Engineer: One lysine stands out on the target, a DUF302 domain-containing protein from Paracoccaceae with this sequence: MFKFALAAAISLAATLANAEIIKVASPYSVAESLDRLTGVVEGAGAKVFARVEHAKGAKMINEELDPMALLIFGKPEVGTPAMQMNPLAGLVLPARVLAYQDADGKVWLAYENPADMLAPYDIPADAPIVMKLTKVLGALTGKAVAE
The starting binder, a minibinder of 76 residues, reads: EEEEELDENELLMAAMIEQLYIQVAPFANEEDKKRLSRLYDELIVRGNFTKEAKDEFLDLAVKLAFSDEEEEEEEQ

This is the structural model for those sequences.
């Protein structure tokens, strides 16, 4: 019948419900990009909570992913105001940056646009915390990939 | 004697620098704003896309992105 049309509509709706993804090109490997981002994050007085090695996880079950890892990091001054406005913002904080290699071999640092990420929690795009998180993620990832 | 066009990564970094300037400059004190504007002019307006200027701009941008209530604007 129209199962493809329904599935496509559901997929499109899910895509439209998700935050836009900001991608920053890196001239470094995935591993080096996150090493550099870790240094930049810690140098700015923020804390790295986790580094999730997705490609290593795949290898543990004898599967393959191109290089891919996620860095989870934060600073209470940046995240706390959003969670004070809406505790459900804690589902999407602290910040996350994915480093991955695409099919063409290019390496990217990717993160959700903070305005779009926080909008479902009734946090307006012009709220100080949204603007601050936007500046912070842009500056940290930019410095991490600078040659 | 190098008239090299910026490669794709450098063009993306230059666009990043333009965006960061817009985002952080309004919140900078006058001294930091002068520094930031000088670096922006060197990198973007004059096209002197050196590592040193990039690093200094990005270091200042990180500082300004995180700074808020501890900065004092002592203006008459």
């Amino acid at each position: 019948m129209f199962k493809f049309a329904l599935a496509a509509a559901i997929s499109l709706a899910a895509t439209l419900a998700n935050a836009e993804i900001i991608k920053v090109a890196s001239p470094y490997s995935v591993a080096e990009s996150l090493d550099r981002l870790t240094g930049v994050v810690e140098g700015a007085g923020a804390k790295v909570f986790a580094r999730v090695e997705h490609a290593k996880g795949a290898k543990m079950i004898n599967e393959e992913l191109d290089p891919m890892a996620l860095l989870i990091f934060g600073k209470p001054e940046v995240g706390t105001p959003a969670m004070q406005m809406n505790p459900l913002a804690g589902l999407v904080l602290p910040a996350r940056v994915l480093a991955y290699q695409d099919a063409d071999g290019k390496v990217w640092l990717a993160y959700e646009n903070p305005a779009d990420m926080l909008a479902p929690y009734d946090i307006p795009a012009d709220a100080p915390i949204v603007m601050k998180l936007t500046k912070v993620l842009g500056a940290l990832t930019g410095k991490a990939v600078a040659e | 004697e190098e008239e090299e066009e910026l490669d794709e990564n450098e063009l993306l970094m230059a666009a990043m620098i333009e965006q960061l300037y817009i985002q952080v400059a309004p919140f900078a004190n006058e001294e930091d704003k002068k520094r930031l504007s000088r670096l922006y002019d060197e990198l973007i307006v004059r096209g002197n896309f050196t590592k040193e200027a990039k690093d200094e701009f990005l270091d200042l941008a990180v500082k300004l992105a995180f700074s808020d209530e501890e900065e004092e604007e002592e203006e008459q």
The lysine is the target's K135. What surrounds it, and what does the binder place there?

Analyst: K135 shares a helical stretch with two more lysines, K132 and K143, and between them lie small or greasy residues: V136, G138, A139, L140 and G142. So the site mixes positive charge with places where a side chain can sit close. In the starting design, the binder's Q23, V24 and A65 all touch K135. Nearby, the binder's L20 rests on G138 and A139, and its F66 reaches a greasy patch of A44, V78, V136 and L140, beside K75. Both the structures and the binding effects discussed here are computed; none has been measured.

Engineer: Take L12N, on the binder's first helix. How does the design fare?

Analyst: It ranks higher than the starting design and becomes the parent. Before and after the change, residue 12 only grazes the target's A25, and elsewhere the binder's Q23 loses its contact with K135. Nothing in these contacts explains the predicted gain.

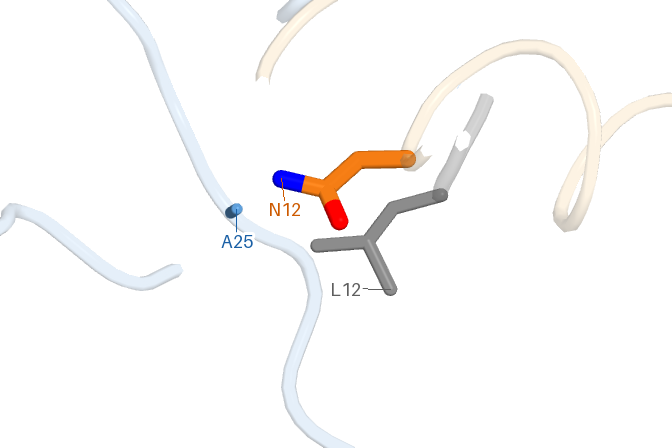
L12N in close-up beside the target's A25, with the old side chain gray, the new one orange and the target's residues blue. Each close-up shows one of several predicted models, with close polar atoms joined by dashes; the discussion ignores those that don't recur across predictions.

Engineer: Now A65F with E69L. Residue 65 is on the third helix, and 69 starts the fourth.

Analyst: This design ranks far lower, so the parent stays. In the parent, A65 sits against the target's K135 and V136, while E69 has no lasting contact. With both changes in place, the model settles on no trustworthy placement for the binder, so there are no new contacts to interpret. Phenylalanine is much bulkier than alanine, and crowding at 65 is a possible reason, but E69L may share the blame.

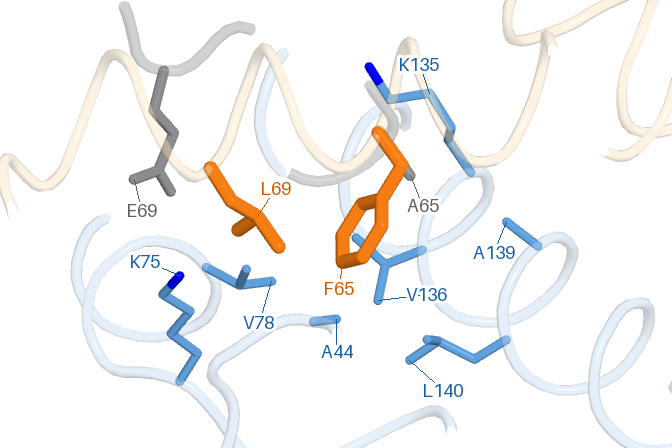
A65F and E69L in close-up, with the target's K135, V136, A139 and L140 among the residues drawn.

Engineer: What about V24D, on the first helix? It puts an acid next to K135.

Analyst: It ranks far lower and is expected to be a much weaker binder; the parent is unchanged. V24 touches K135 through a greasy side chain, and D24 does form a salt bridge with that lysine. But the whole binder shifts. N9 gains a hydrogen bond to the backbone of the target's A25, while E8 loses its salt bridge with K106 and M13 loses V145 and A146. The likely reading is that the new charge pair doesn't repay what the shift costs.

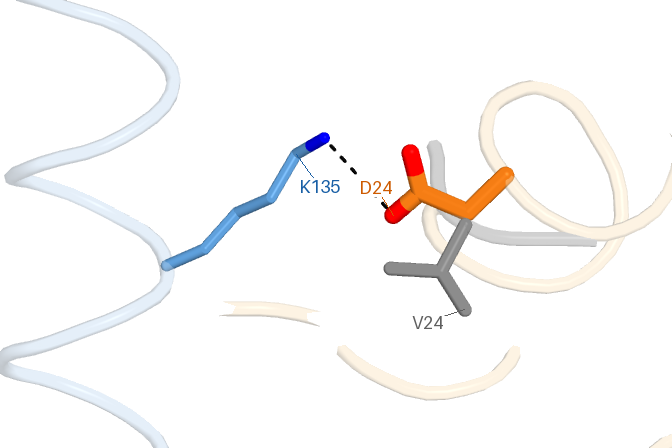
V24D in close-up near the target's K135, with the old binder laid onto the new pose.

Engineer: M16I and S67M come together. Residue 16 is on the first helix, and 67 is in the loop after the third.

Analyst: The pair ranks higher and becomes the new parent. M16 touches the target's V24 and G142, whereas I16 keeps only G142. At 67, where serine has no steady contact, the methionine's backbone now hydrogen-bonds to K135. N12, carried over from the first change, gains a hydrogen bond from its side chain to the backbone of A25, and the binder's own V24 lets go of K135. The added hydrogen bonds may help, but the two changes can't be credited separately.

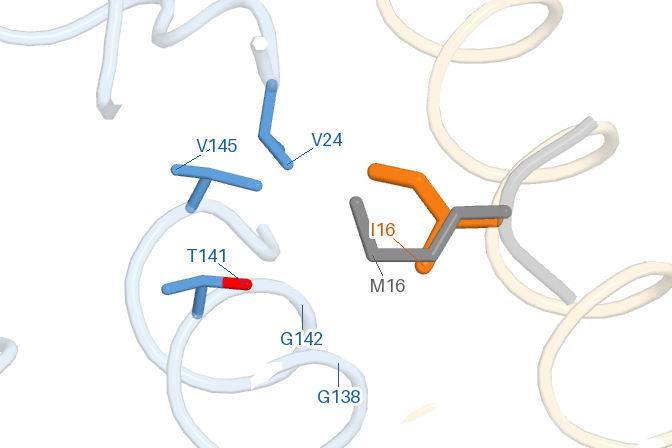
M16I in close-up, with the target's V24, G138, G142 and V145 among the residues drawn.

Engineer: Next is F27D with D32N. Residue 27 is near the end of the first helix, and 32 is on the second.

Analyst: This one also ranks higher, is predicted to bind more strongly, and takes over as the parent. F27 lies against the target's M131 and K135; D27 trades that for a salt bridge with K135. Residue 32 has no steady contact either way. The binder's V24 regains K135, while V62 loses L140 and D68 loses its salt bridge with K132. An acid facing a lysine is a sensible match of charge and may account for the gain, though D32N comes along with it.

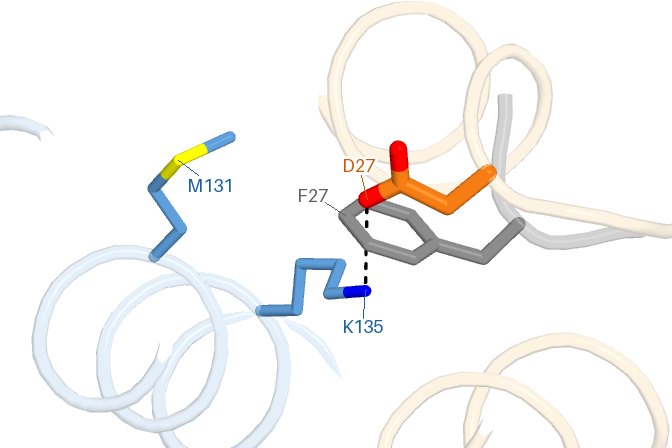
F27D in close-up, with the target's M131 and K135.

Engineer: And Q23R with V62T, the first on helix one and the second on helix three?

Analyst: The design ranks lower, and the parent holds. Q23 only brushes T134 and K135, while R23 settles against T134. V62 sits firmly on A139 and K143; T62 has only slight contact with those two, A44 and L140. Threonine is more polar than valine, so it may suit this greasy spot less well, but the arginine can't be ruled out as a cause.

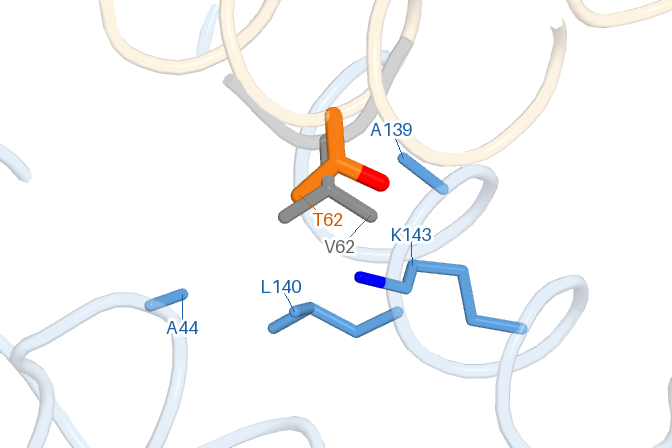
V62T in close-up, with the target's A44, A139, L140 and K143.

Engineer: L11R swaps a greasy residue for a charged one on the first helix. What follows?

Analyst: It ranks about level with the parent, which stays. Neither L11 nor R11 has a steady contact with the target, which fits the flat result. N12 does lose its hydrogen bond to the backbone of A25, so that bond seems to carry little weight in the prediction.

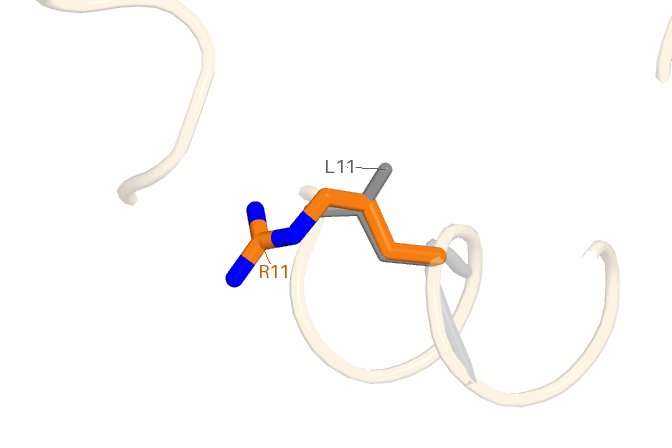
L11R in close-up, with no target residue near enough to be drawn.

Engineer: A14R, on the same helix?

Analyst: No real difference in rank, and the parent remains. Residue 14 has no steady contact as alanine or as arginine. M13 gives up its contact with V145, without a visible penalty.

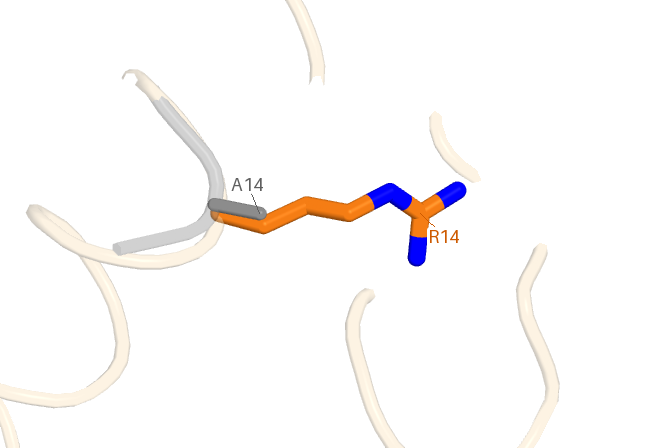
A14R in close-up, with no target residue near enough to be drawn.

Engineer: K33R keeps the positive charge on the second helix. Does it matter?

Analyst: The prediction hardly moves, so the parent is kept. Neither side chain has a steady contact with the target, and the charge is the same, so a flat result is unsurprising.

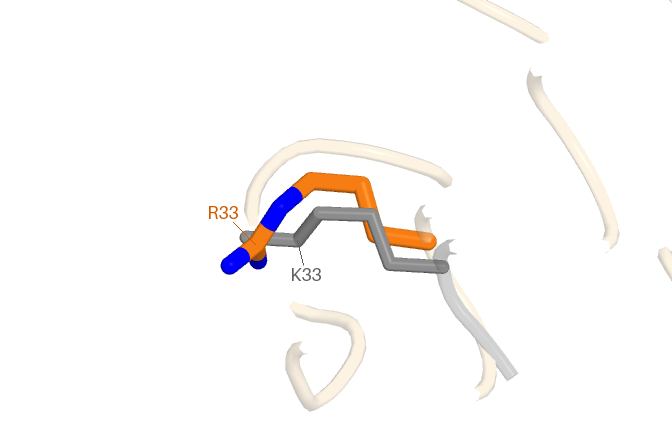
K33R in close-up, with no target residue near enough to be drawn.

Engineer: How about E2D, in the loop at the start of the chain, together with A15R on the first helix?

Analyst: Together they rank on a par with the parent, which isn't replaced. Neither position has a steady contact before or after. E2D also preserves the negative charge.

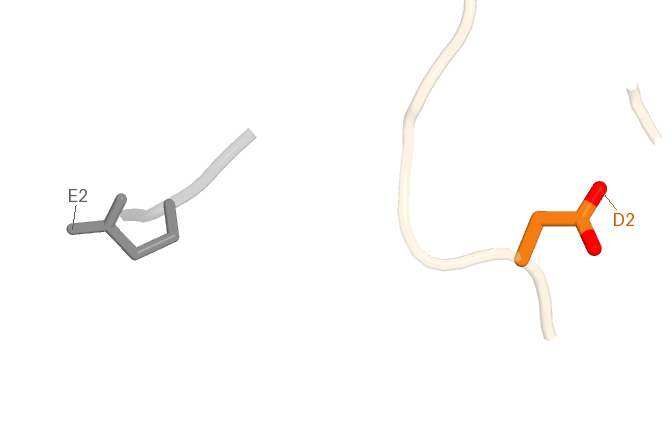
E2D in close-up, with the old binder laid onto the new pose and no target residue near enough to be drawn.

Engineer: E3L and E74A each remove an acid, one near each end of the chain.

Analyst: Again the rank is essentially unchanged, and the parent stays. Both residues lack steady contacts in either form, so losing these two negative charges appears to cost nothing at the interface.

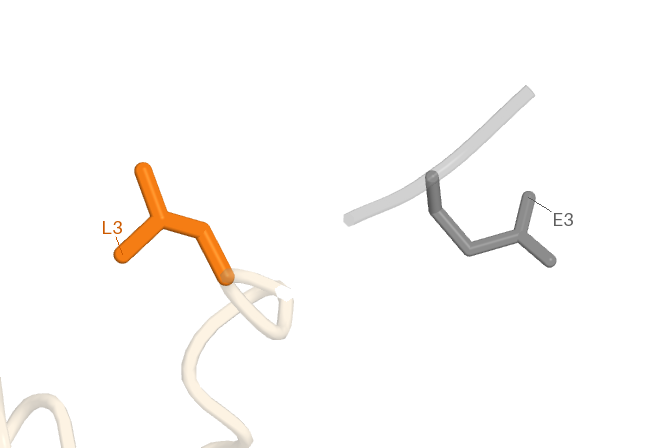
E3L in close-up, with the old binder laid onto the new pose and no target residue near enough to be drawn.

Engineer: Q23F and F66G: one adds an aromatic ring on helix one, the other removes one from helix three.

Analyst: This design ranks far lower and is expected to be a much weaker binder, so the parent stands. F66 fills the patch formed by A44, K75, V78, V136 and L140, and its backbone hydrogen-bonds to K132. G66 is left with faint contact to K132 and V136. At 23, a light touch on T134 and K135 becomes a light touch on K135 alone. Losing the large aromatic side chain is the likelier cause, although the two changes aren't tested apart.

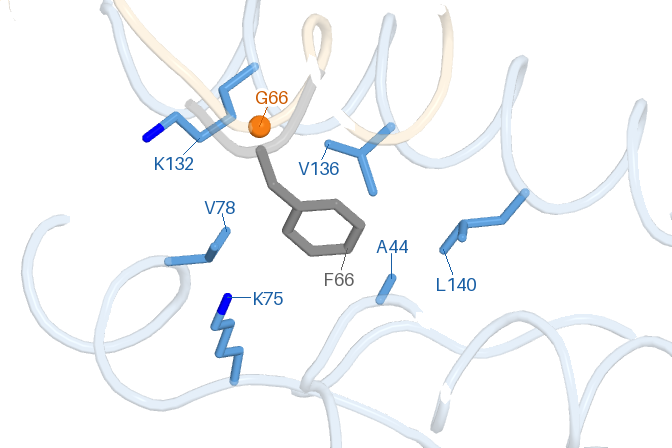
F66G in close-up, with the target's A44, K75, V78, K132, V136 and L140.

Engineer: V24L, with E70A on the fourth helix?

Analyst: It ranks about the same, and the parent is retained. L24 keeps the contact with K135 that V24 has, and residue 70 has no steady contact in either form. V62 regains L140, and the backbone of M67 gains a hydrogen bond to K132, yet the rank doesn't rise. One greasy residue replacing another at 24 probably changes little.

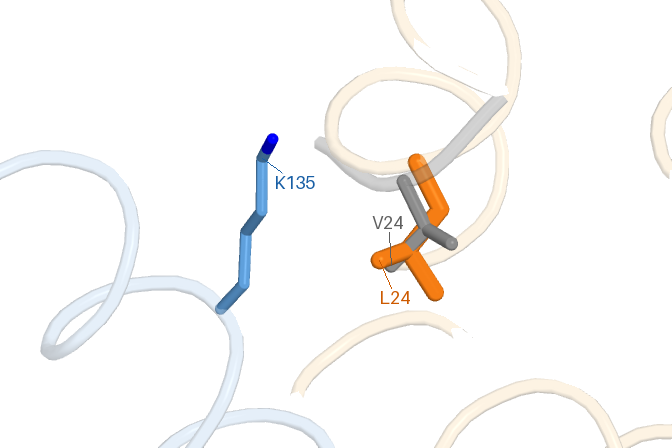
V24L in close-up beside the target's K135.

Engineer: L11R and A14R together put two arginines on the first helix.

Analyst: The pair ranks level with the parent, which stays. Neither arginine has a steady contact with the target, just like the residues they replace. That agrees with the result for each change alone.

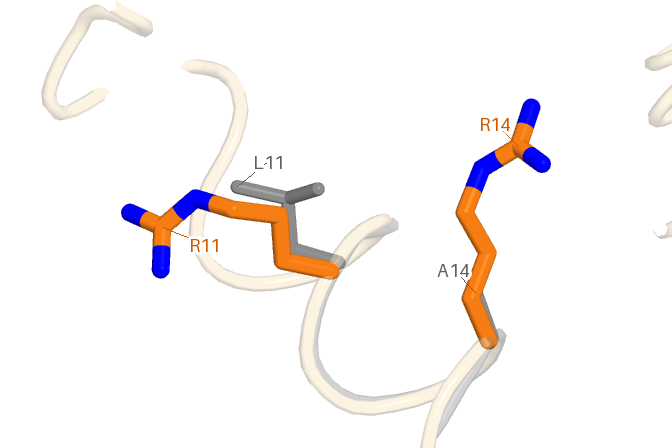
L11R and A14R in close-up, with no target residue near enough to be drawn.

Engineer: L20G, in the middle of the first helix's contact surface?

Analyst: It ranks far lower, with much weaker binding predicted, and the parent is unchanged. L20 rests on G138 and A139, and G20 has no steady contact at all. This change is made alone, so the drop belongs to it. Glycine has no side chain to cover those small target residues, which probably explains much of the loss.

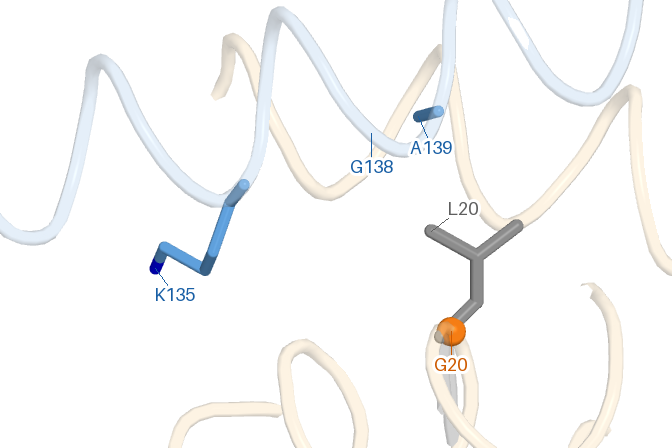
L20G in close-up, with the target's K135, G138 and A139.

Engineer: And L20Q with D27Y?

Analyst: That design ranks lower, and the parent is kept. Q20 still touches G138 and A139, and its side chain adds a hydrogen bond to the backbone of G138. Y27 gives up the salt bridge with K135 and leans on M131 instead. Losing that charge pair may hurt, but so may the more polar residue at 20, and the contacts don't separate them.

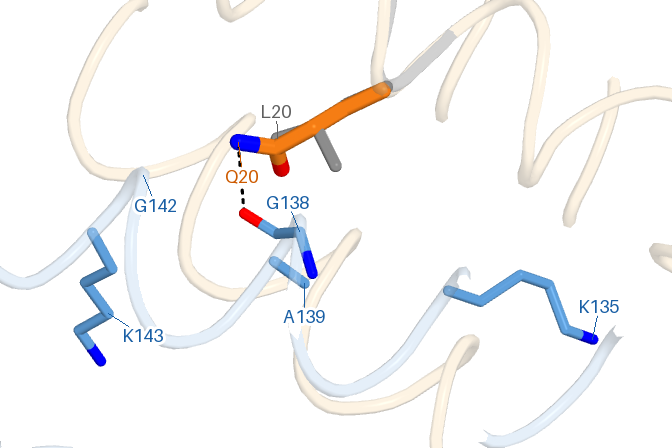
L20Q in close-up, with the target's K135, G138, A139, G142 and K143.

Engineer: Which design comes out on top?

Analyst: The one carrying L12N, M16I, S67M, F27D and D32N. It ranks far higher than the starting design and is expected to be a much stronger binder, in a pose predicted with confidence. Its sequence is: EEEEELDENELNMAAIIEQLYIQVAPDANEENKKRLSRLYDELIVRGNFTKEAKDEFLDLAVKLAFMDEEEEEEEQ

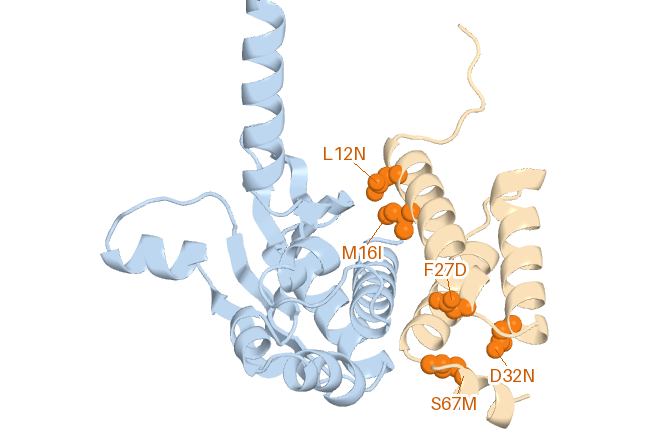
The whole final complex, with the target pale blue, the binder pale orange and the side chains that differ from the start shown as orange spheres.

Engineer: So what does this target want from a binder?

Analyst: The predictions favor a greasy core framed by acids. Position 20 needs a side chain that covers G138 and A139: leucine serves, and glycine is very costly. Position 66 appears to need a large aromatic for the patch around V78, V136 and L140, though its removal is tested only alongside Q23F. Position 24 wants a greasy residue against K135; valine and leucine look equivalent, while aspartate shifts the binder. At 62, valine looks safer than threonine, and at 65 a small residue looks safer than phenylalanine, both judged from paired changes.

Acids suit the lysines only where the pose can hold them. D27 pairs with K135 in the best design, as E8 does with K106 and D59 with K143, though neither E8 nor D59 is varied here. Asparagine at 12 is favored for reasons the contacts leave open. Positions 11, 14 and 33 tolerate change but offer no gain. What to avoid is an acid at 24, a bare glycine at 20 and, more tentatively, bulk at 65 or the loss of the ring at 66.